Tuning a minibinder against a galectin-8-like protein

The chemical problem at this site was to cover a broad, partly greasy surface while accommodating the polar groups around it. The target, a galectin-8-like protein from Galeoidea, presented aromatic and sulfur-containing side chains on its strands, bordered by lysines, asparagines and loop backbone. None of the binders here was ever made or assayed, so all structures and binding effects are predictions.

Target sequence: MMSEMFCLFLQTVPFTKSFPRELREETMLAICGSVPEDAKNFVINFQKGENAESIAFHFAPCFDGGKERVVYSSKKEKNWAPMADKCGALDMRGKSFKLTFFFWKNCYQACLNGKNLLIFDKSEADSEINAVNIYGNVKVDSLKAFDLRCVKTGV

Starting binder, 89 residues: QFNILDLEELEEAVEILLNNYEDMPEEMREFLGRLLELALGDDDDDDDDDDDDGGYSTYLFTIIARRLFGDDDDEDEEEIRRRIRRRLR

A model of the two together, with the target as the first chain:
């Protein structure tokens, strides 16, 4: 049985919120929200602590500059890894969305409206996640995290 | 019965798995395998069942069957289980 680990509703952006415990592998985290018609970008950081010194997964949809893309990377002790991007239409401006993140053993996976968007392989560097930070041109209606390891608990 | 919020998110996980079956990372495939074991079982003809999991396996089966084959299905449940295994192996 899946268990709801963490839940937020109607959060004013920007915000940073700590999870009651660090996210484990096989966690699913769903964010429902909307993007303004004139949005330029927004950012979701899955990070250690309430400051941005260690970010396991930096996820930044970008809508300006002639092409849509998601910029993503990690940060260890204030030092960014090289930024990567996944180019392609996001079709999020002026619309509601659902972003679903899976925190796997060896990678992070992001899905947009049920469709796989990107897979970000983990570095060996600091992968602890005990907080989420969201800022930019986005409205967050809900954020919920679920521990997938409880789906089959034996019997 | 399950909490509706938990069931709604479980349904989303299943939708994502089924929509992205051919492009999923190995960990996602392993998770799908565990879901299929729960939903389909080896065989539910023993006396192991009724509601051992509180109806959870039945709900998963229903979601998977609906997504793959539609809502207007009153076929034999065992044949539906075989079709699911064949489609998703």
């Amino acid at each position: 049985m899946m268990s709801e680990m963490f839940c937020l509703f109607l959060q004013t952006v920007p915000f940073t919120k700590s999870f009651p415990r660090e996210l484990r592998e096989e966690t699913m985290l769903a964010i429902c929200g909307s993007v303004p018609e004139d949005a330029k970008n927004f950012v979701i950081n899955f990070q250690k602590g309430e400051n941005a010194e260690s970010i396991a997964f930096h996820f930044a949809p970008c809508f300006d500059g002639g092409k849509e893309r998601v910029v993503y990377s990690s940060k260890k002790e204030k030092n960014w890894a090289p930024m990567a991007d996944k180019c392609g239409a996001l079709d999020m401006r002026g619309k509601s969305f659902k972003l679903t993140f899976f925190f796997w053993k060896n990678c992070y996976q992001a899905c947009l409206n049920g469709k796989n968007l990107l897979i970000f392989d983990k570095s060996e560097a600091d992968s602890e996640i005990n907080a989420v930070n969201i800022y930019g041109n986005v409205k967050v209606d809900s954020l919920k995290a679920f521990d997938l390891r409880c789906v089959k608990t034996g019997v | 019965q399950f909490n509706i919020l938990d069931l709604e998110e479980l349904e989303e996980a299943v939708e994502i798995l089924l929509n992205n079956y051919e492009d999923m990372p190995e960990e996602m495939r392993e998770f799908l395998g565990r879901l299929l074991e729960l939903a389909l079982g080896d065989d539910d003809d023993d006396d192991d069942d009724d509601d051992d999991d509180g109806g959870y396996s039945t709900y998963l089966f229903t979601i998977i069957a609906r997504r793959l084959f539609g809502d207007d299905d009153d076929e034999d449940e065992e044949e539906i289980r075989r079709r699911i295994r064949r489609r998703l192996r």

The starting binder engaged mainly through its first two helices. Helix 1 ran from the target's F146 and K98, across F102, to the loop at G114 to N116, while helix 2 lay against the target's W104, L148 and V151. A script chose the mutations, and each candidate was built on and compared with the parent, the best design up to that point.

With N19→T + N20→Q + P25→Y, the binder was predicted to bind far less tightly, and no reliable complex emerged. Binder N19 had only grazed target G114, but N20 had hydrogen-bonded to the backbone of G114 and N116, and P25 had nestled against C107, Q109 and I119. A longer amide might overshoot that backbone, or a tyrosine might crowd the proline's niche; the effects could not be separated.

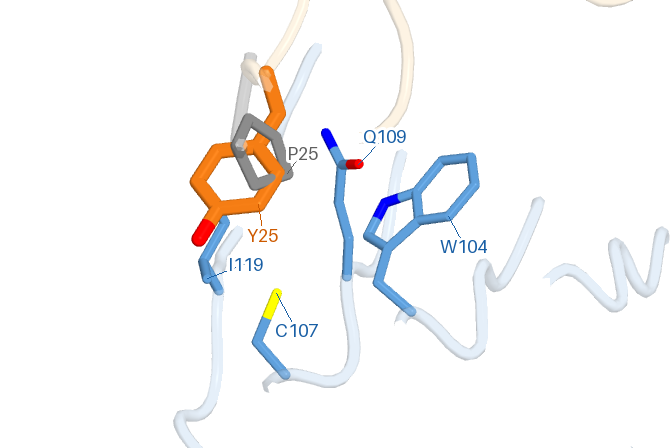
P25→Y beside target W104, C107, Q109 and I119, with the old side chain gray, the new one orange and target residues blue. The close-ups each come from a single predicted structure, whose polar contacts are dashed; the text follows the consensus of the predictions, so the two can differ.

E12→D came out likely on par with the parent in the model. The shorter acid kept the salt bridge to target K98 but gave up the packing against it and a hydrogen bond to T100, suggesting that those extras were worth little. The parent stayed.

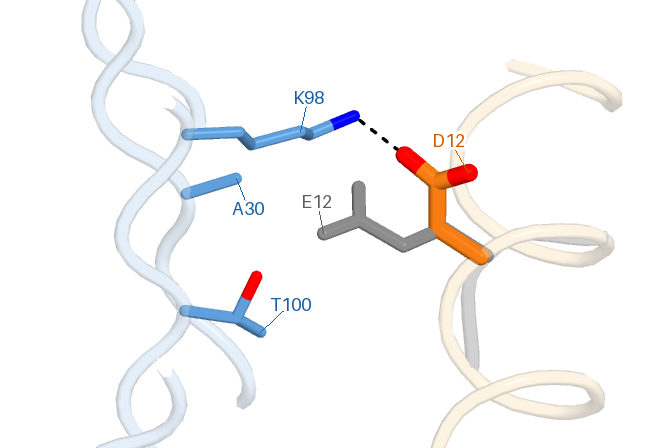
E12→D with target A30, K98 and T100.

For E37→D, the computed call was neutral, and it was not kept. Neither acid made lasting contact with the target from this spot on helix 2.

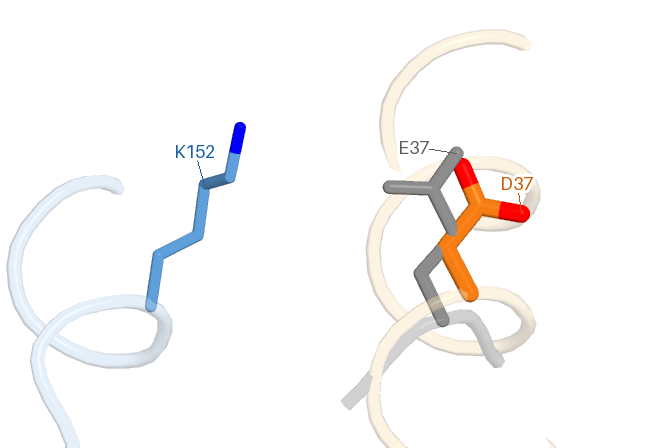
E37→D with target K152.

In the model, E9→Q + Y56→V left the binder better at binding, and this became the parent. Binder residue 9 exchanged its salt bridge to target K98 for packing on M28, while staying against F146. A neutral amide plausibly costs less to bury beside those nonpolar groups than a carboxylate. Binder V56 lost the tyrosine's contact with target V151, and neither mutation could be credited alone.

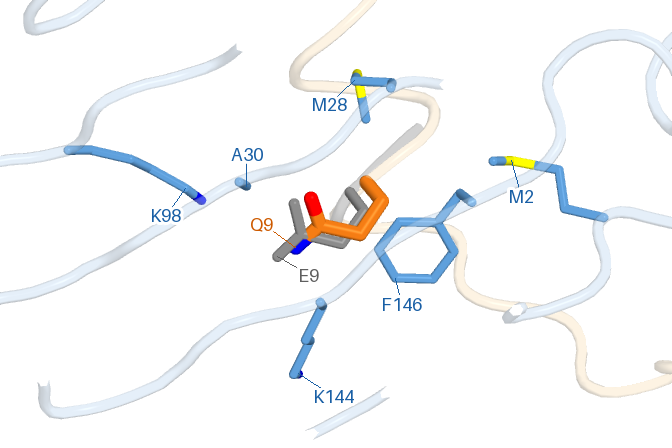
E9→Q with target M28, K98, K144 and F146.

When E12→D + N20→Y was applied, predicted binding fell steeply and the binder had no convincing placement. Since E12→D had been harmless on the earlier parent, suspicion fell on Y20, whose ring could hardly reproduce the asparagine's hydrogen bonds to the backbone of target G114 and N116.

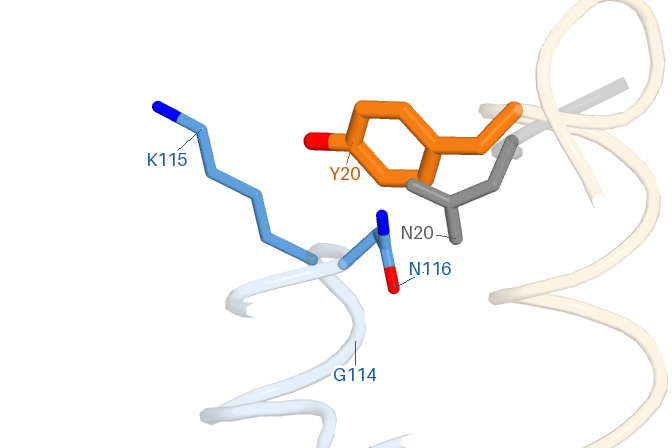
N20→Y with target G114, K115 and N116.

Introducing E27→P raised predicted binding, and it was carried forward. The glutamate had rested on target W104 and hydrogen-bonded to N106; the proline gave up those bonds and packed against W104, K105 and N106. Proline is comfortable in the first turn of a helix, so it may have steadied helix 2 while offering the tryptophan a compact nonpolar surface.

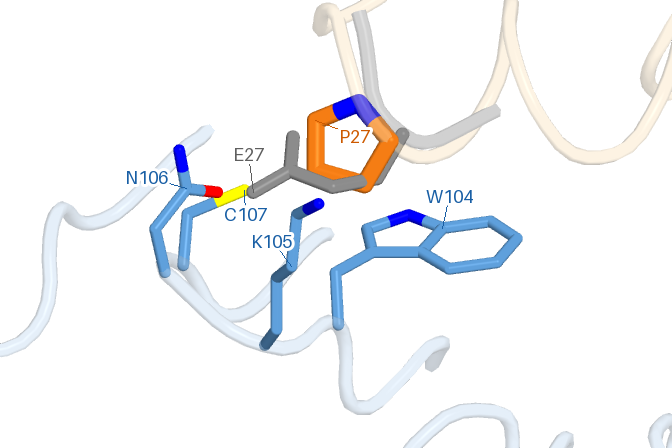
E27→P with target W104, K105, N106 and C107.

With N3→W + N20→Y + L35→W, the binder was expected to hold much less tightly, and it shifted on the target. Binder W3 left target M2 for V151 and T153, forming a backbone hydrogen bond with C150, and W35 also reached C150. Y20 leaned on target N116 and I119 without the asparagine's hydrogen bonds, while binder A13 lost target M28 and P25 lost Q109. The new packing apparently did not compensate.

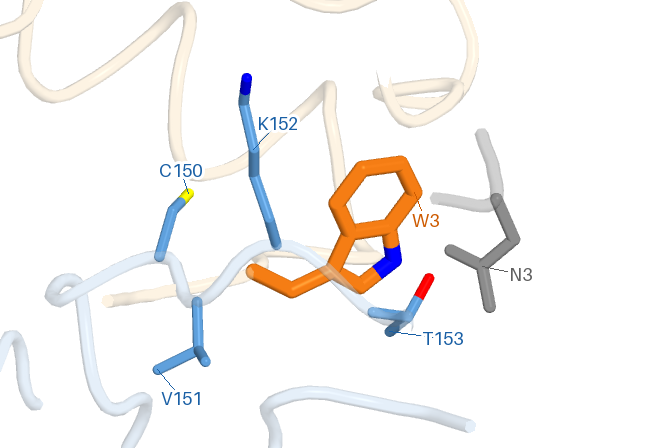
N3→W with target C150, V151, K152 and T153, the old binder laid onto the new pose.

L5→E + M28→A + D53→N was predicted to be tighter than the parent and replaced it. Binder E5 left target M2 and only brushed C7 and K144, and residue 53 stayed clear of the interface. Binder A28 kept target W104 but no longer reached Q109. Meanwhile binder L17 settled onto target F102 and W104, and N19 bonded to the G114 backbone, although E12 lost its K98 packing and T100 bond. Trimming the methionine may have let helix 1 seat more closely, but that was not tested alone.

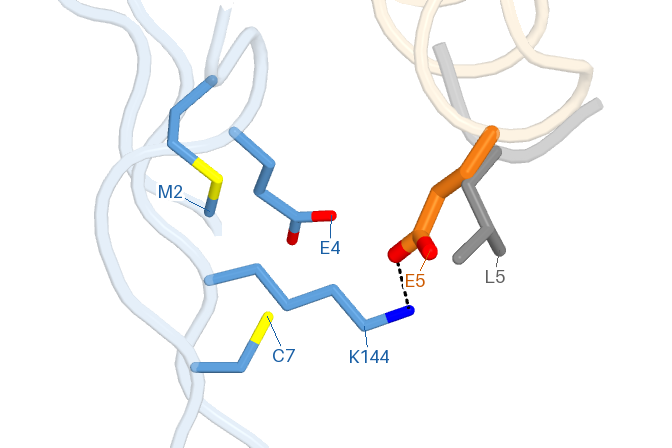
L5→E with target M2, E4, C7 and K144.

The computed call on I16→F + L17→I + P25→T was strongly unfavorable, with no trustworthy binding mode. All three positions had supplied close packing: binder I16 on target T100, F102 and C111, L17 on F102 and W104, and P25 on C107, Q109 and I119. The residues stayed largely nonpolar, so altered size and branching were plausible culprits.

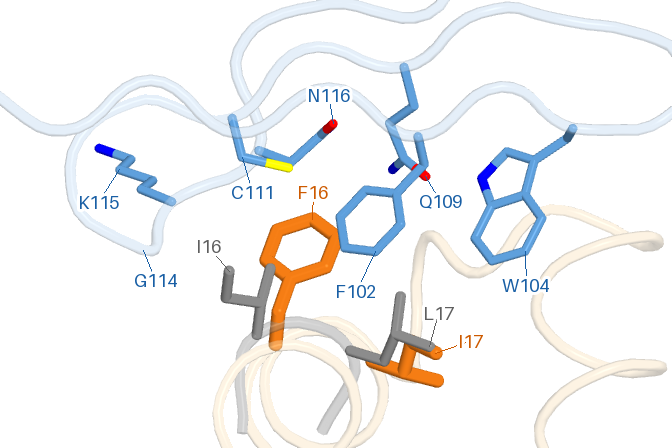
I16→F and L17→I with target F102, W104, Q109 and C111.

In the model, D6→E + D23→S left binding no better or worse, and the parent stood. Binder E6 kept target F146 but lost S3. Binder S23 retained the backbone hydrogen bond to target N116 and added a further bond to it, and E12 regained T100. These polar exchanges seemed to balance.

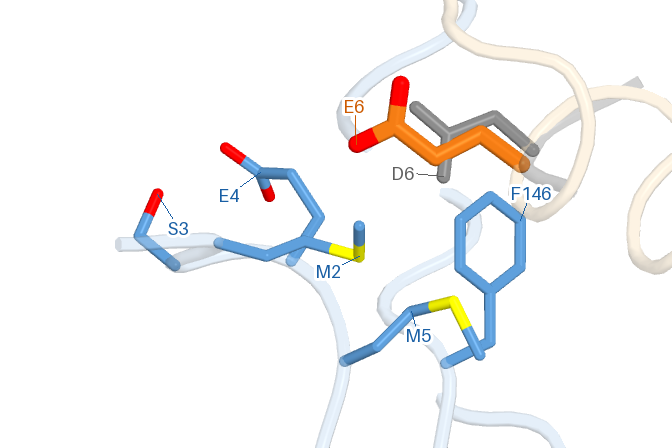
D6→E with target S3, M5 and F146.

When D6→E + Q9→L was applied, predicted binding stayed flat, and neither mutation was kept. Both new side chains lay against target M5 and F146, while binder residues 9 and 13 lost target M28 and A13 picked up F102. Making position 9 fully hydrophobic appeared to rearrange the packing without improving it.

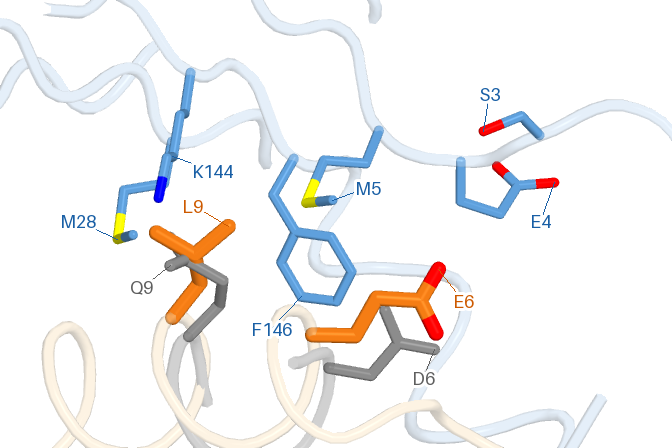
Q9→L and D6→E with target S3, M5, M28 and F146.

Introducing E5→T + D23→L lowered predicted binding. Binder residue 5 was marginal before and after, whereas L23 lost the backbone hydrogen bond to target N116 and merely skimmed N116 and I119. Aspartate and serine had both supported that bond, perhaps because small polar residues favor the necessary loop shape.

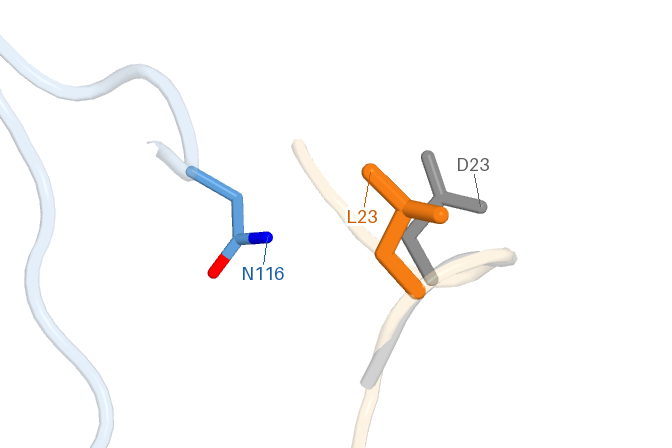
D23→L with target N116.

With L10→I + L17→K, modelled binding was far weaker, and no dependable complex formed. Binder L10 had touched target V151, and L17 had lain on F102 and W104. Burying a lysine charge against those rings seemed the likelier problem, although a β-branched isoleucine could also have disturbed helix 1.

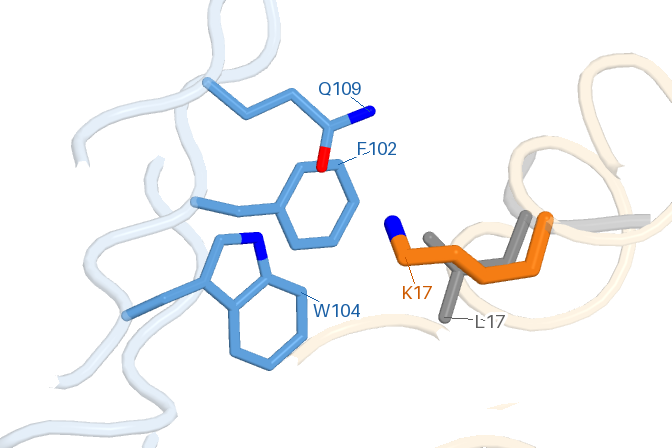
L17→K with target F102, W104 and Q109.

L10→N + A13→E + F31→Y + N53→I was predicted to be looser than the parent. Binder N10 nearly lost target V151, and E13 put a charge against M28 and L148. Binder Y31 packed on target W104 and L148 as the phenylalanine had, and I53 made no lasting contact. Nearby, binder D6 lost target S3 and F146, and Q9 lost M28, suggesting that polar groups on its nonpolar face had unseated helix 1.

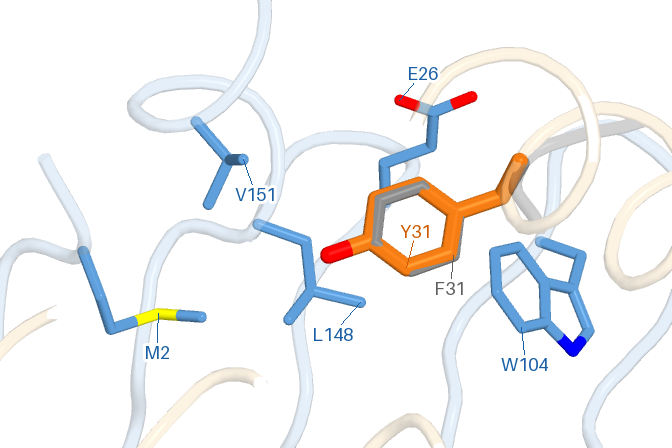
F31→Y with target E26, W104, L148 and V151.

For E12→L + E30→L + F31→L, the computed call was neutral, so the parent remained. The binder lost its salt bridges from E12 to target K98 and from E30 to K105. Binder L12 packed on target M28 and K98 instead, and L31 still covered W104 and L148, though L17 came away from F102 and W104. Either the bridges mattered little or the new packing offset the losses.

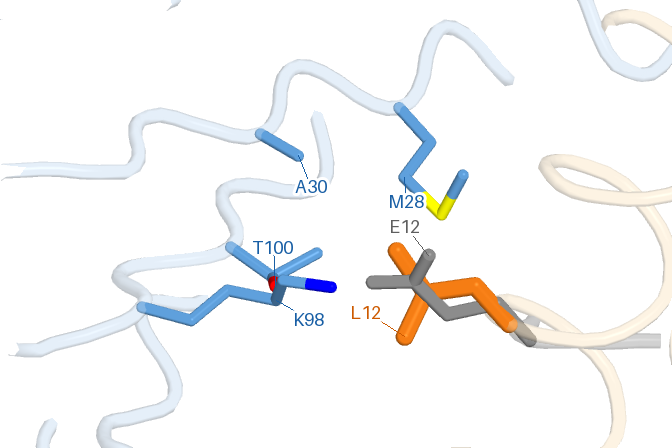
E12→L with target M28, A30, K98 and T100.

In the model, L10→Y + E12→F + D23→N + A28→Y left the binder much worse at binding, without a credible docked structure. Aromatic rings replaced the binder residues facing target V151, K98 and W104, and the residue bonded to N116 changed too. Crowding was a reasonable guess, particularly where alanine had sufficed at position 28, but no single cause was isolated.

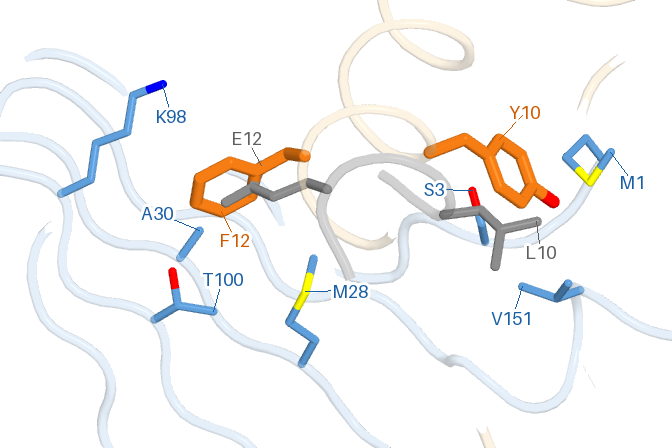
E12→F and L10→Y with target M28, K98, T100 and V151.

When Q1→P + D6→Q + N19→R + F31→Y was applied, predicted binding went up, giving a new parent. Binder P1 made no lasting contact, Q6 kept target F146 without S3, and L17 slipped off W104. Binder R19 lay along target G114 and K115, moving its hydrogen bond from the backbone of G114 to that of N113. Binder Y31 kept its packing and now bonded to the target's L148 backbone, which it had not done in the earlier candidate. Both backbone bonds plausibly helped, though the gain belonged to the combination.

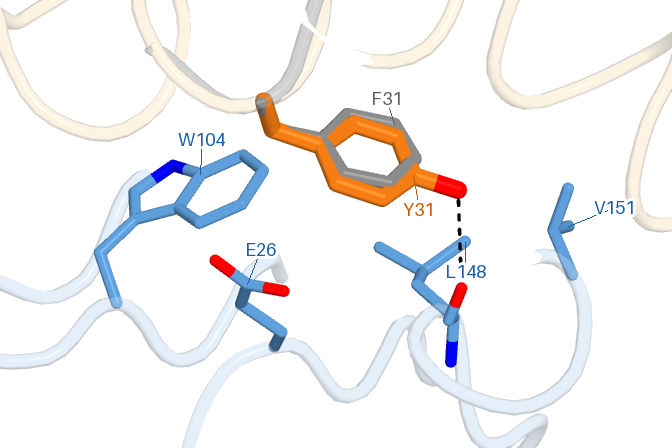
F31→Y with target E26, W104, L148 and V151.

Introducing F2→K + E12→I + N20→K reduced predicted binding. Binder K2 abandoned the phenylalanine's packing on target C150 and V151, and I12 traded the K98 salt bridge for contact with M28. Binder K20 let go of the target's G114 to N116 loop, and D23 lost its bond there too. Since leucine had been tolerated at position 12, the lysines seemed more suspect, and new packing elsewhere did not rescue them.

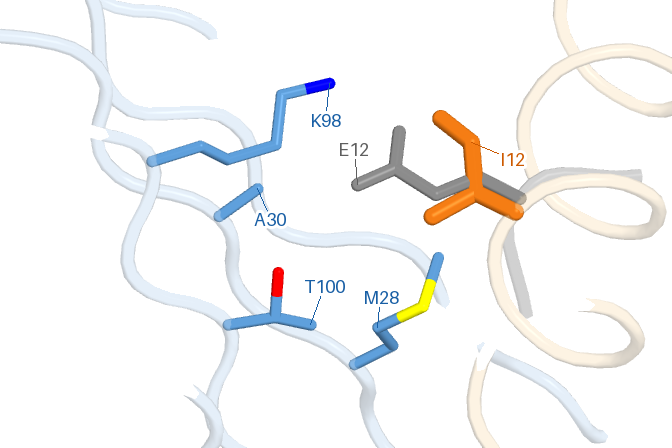
E12→I with target M28, A30, K98 and T100.

The best design overall therefore carried Q1→P + L5→E + D6→Q + E9→Q + N19→R + E27→P + M28→A + F31→Y + D53→N + Y56→V. It was predicted to bind far better than the starting binder, with a confidently modelled interface.

Final sequence: PFNIEQLEQLEEAVEILLRNYEDMPEPAREYLGRLLELALGDDDDDDDDDDDNGGVSTYLFTIIARRLFGDDDDEDEEEIRRRIRRRLR

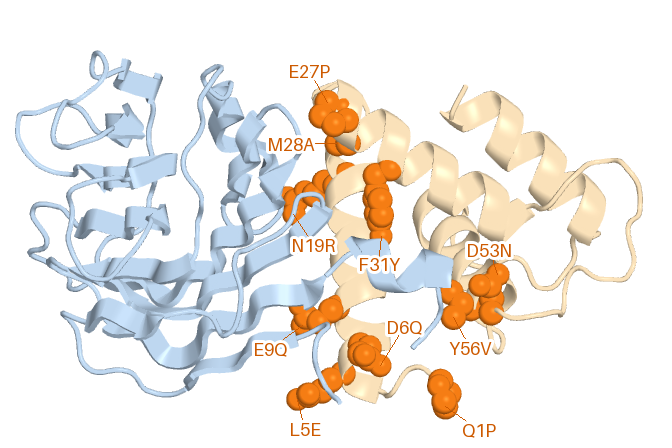
The final complex, with the target pale blue, the binder pale orange and side chains changed from the start shown as orange spheres.

The predictions favored a closely fitted nonpolar center: binder A13 against target M28, I16 and L17 around F102, P25 against C107, Q109 and I119, and compact P27 and A28 on W104. Binder position 31 suited a hydrophobic side chain over target W104 and L148, with tyrosine able to reach the backbone as well. Binder F2 and L10 covered target V151, and uncharged residues at 6 and 9 sat well beside F146.

At the target's N113 to N116 loop, the models favored hydrogen bonds to backbone, from binder N20, R19 and a small polar residue at 23. Every candidate that replaced N20 fared worse, although it was never changed alone. Salt bridges to target K98 and K105 looked more negotiable. The predictions argued against charges at binder positions 2, 13 and 17, reshaping I16 or P25, and adding large rings to the packed face, bearing in mind that these warnings came from combined mutations.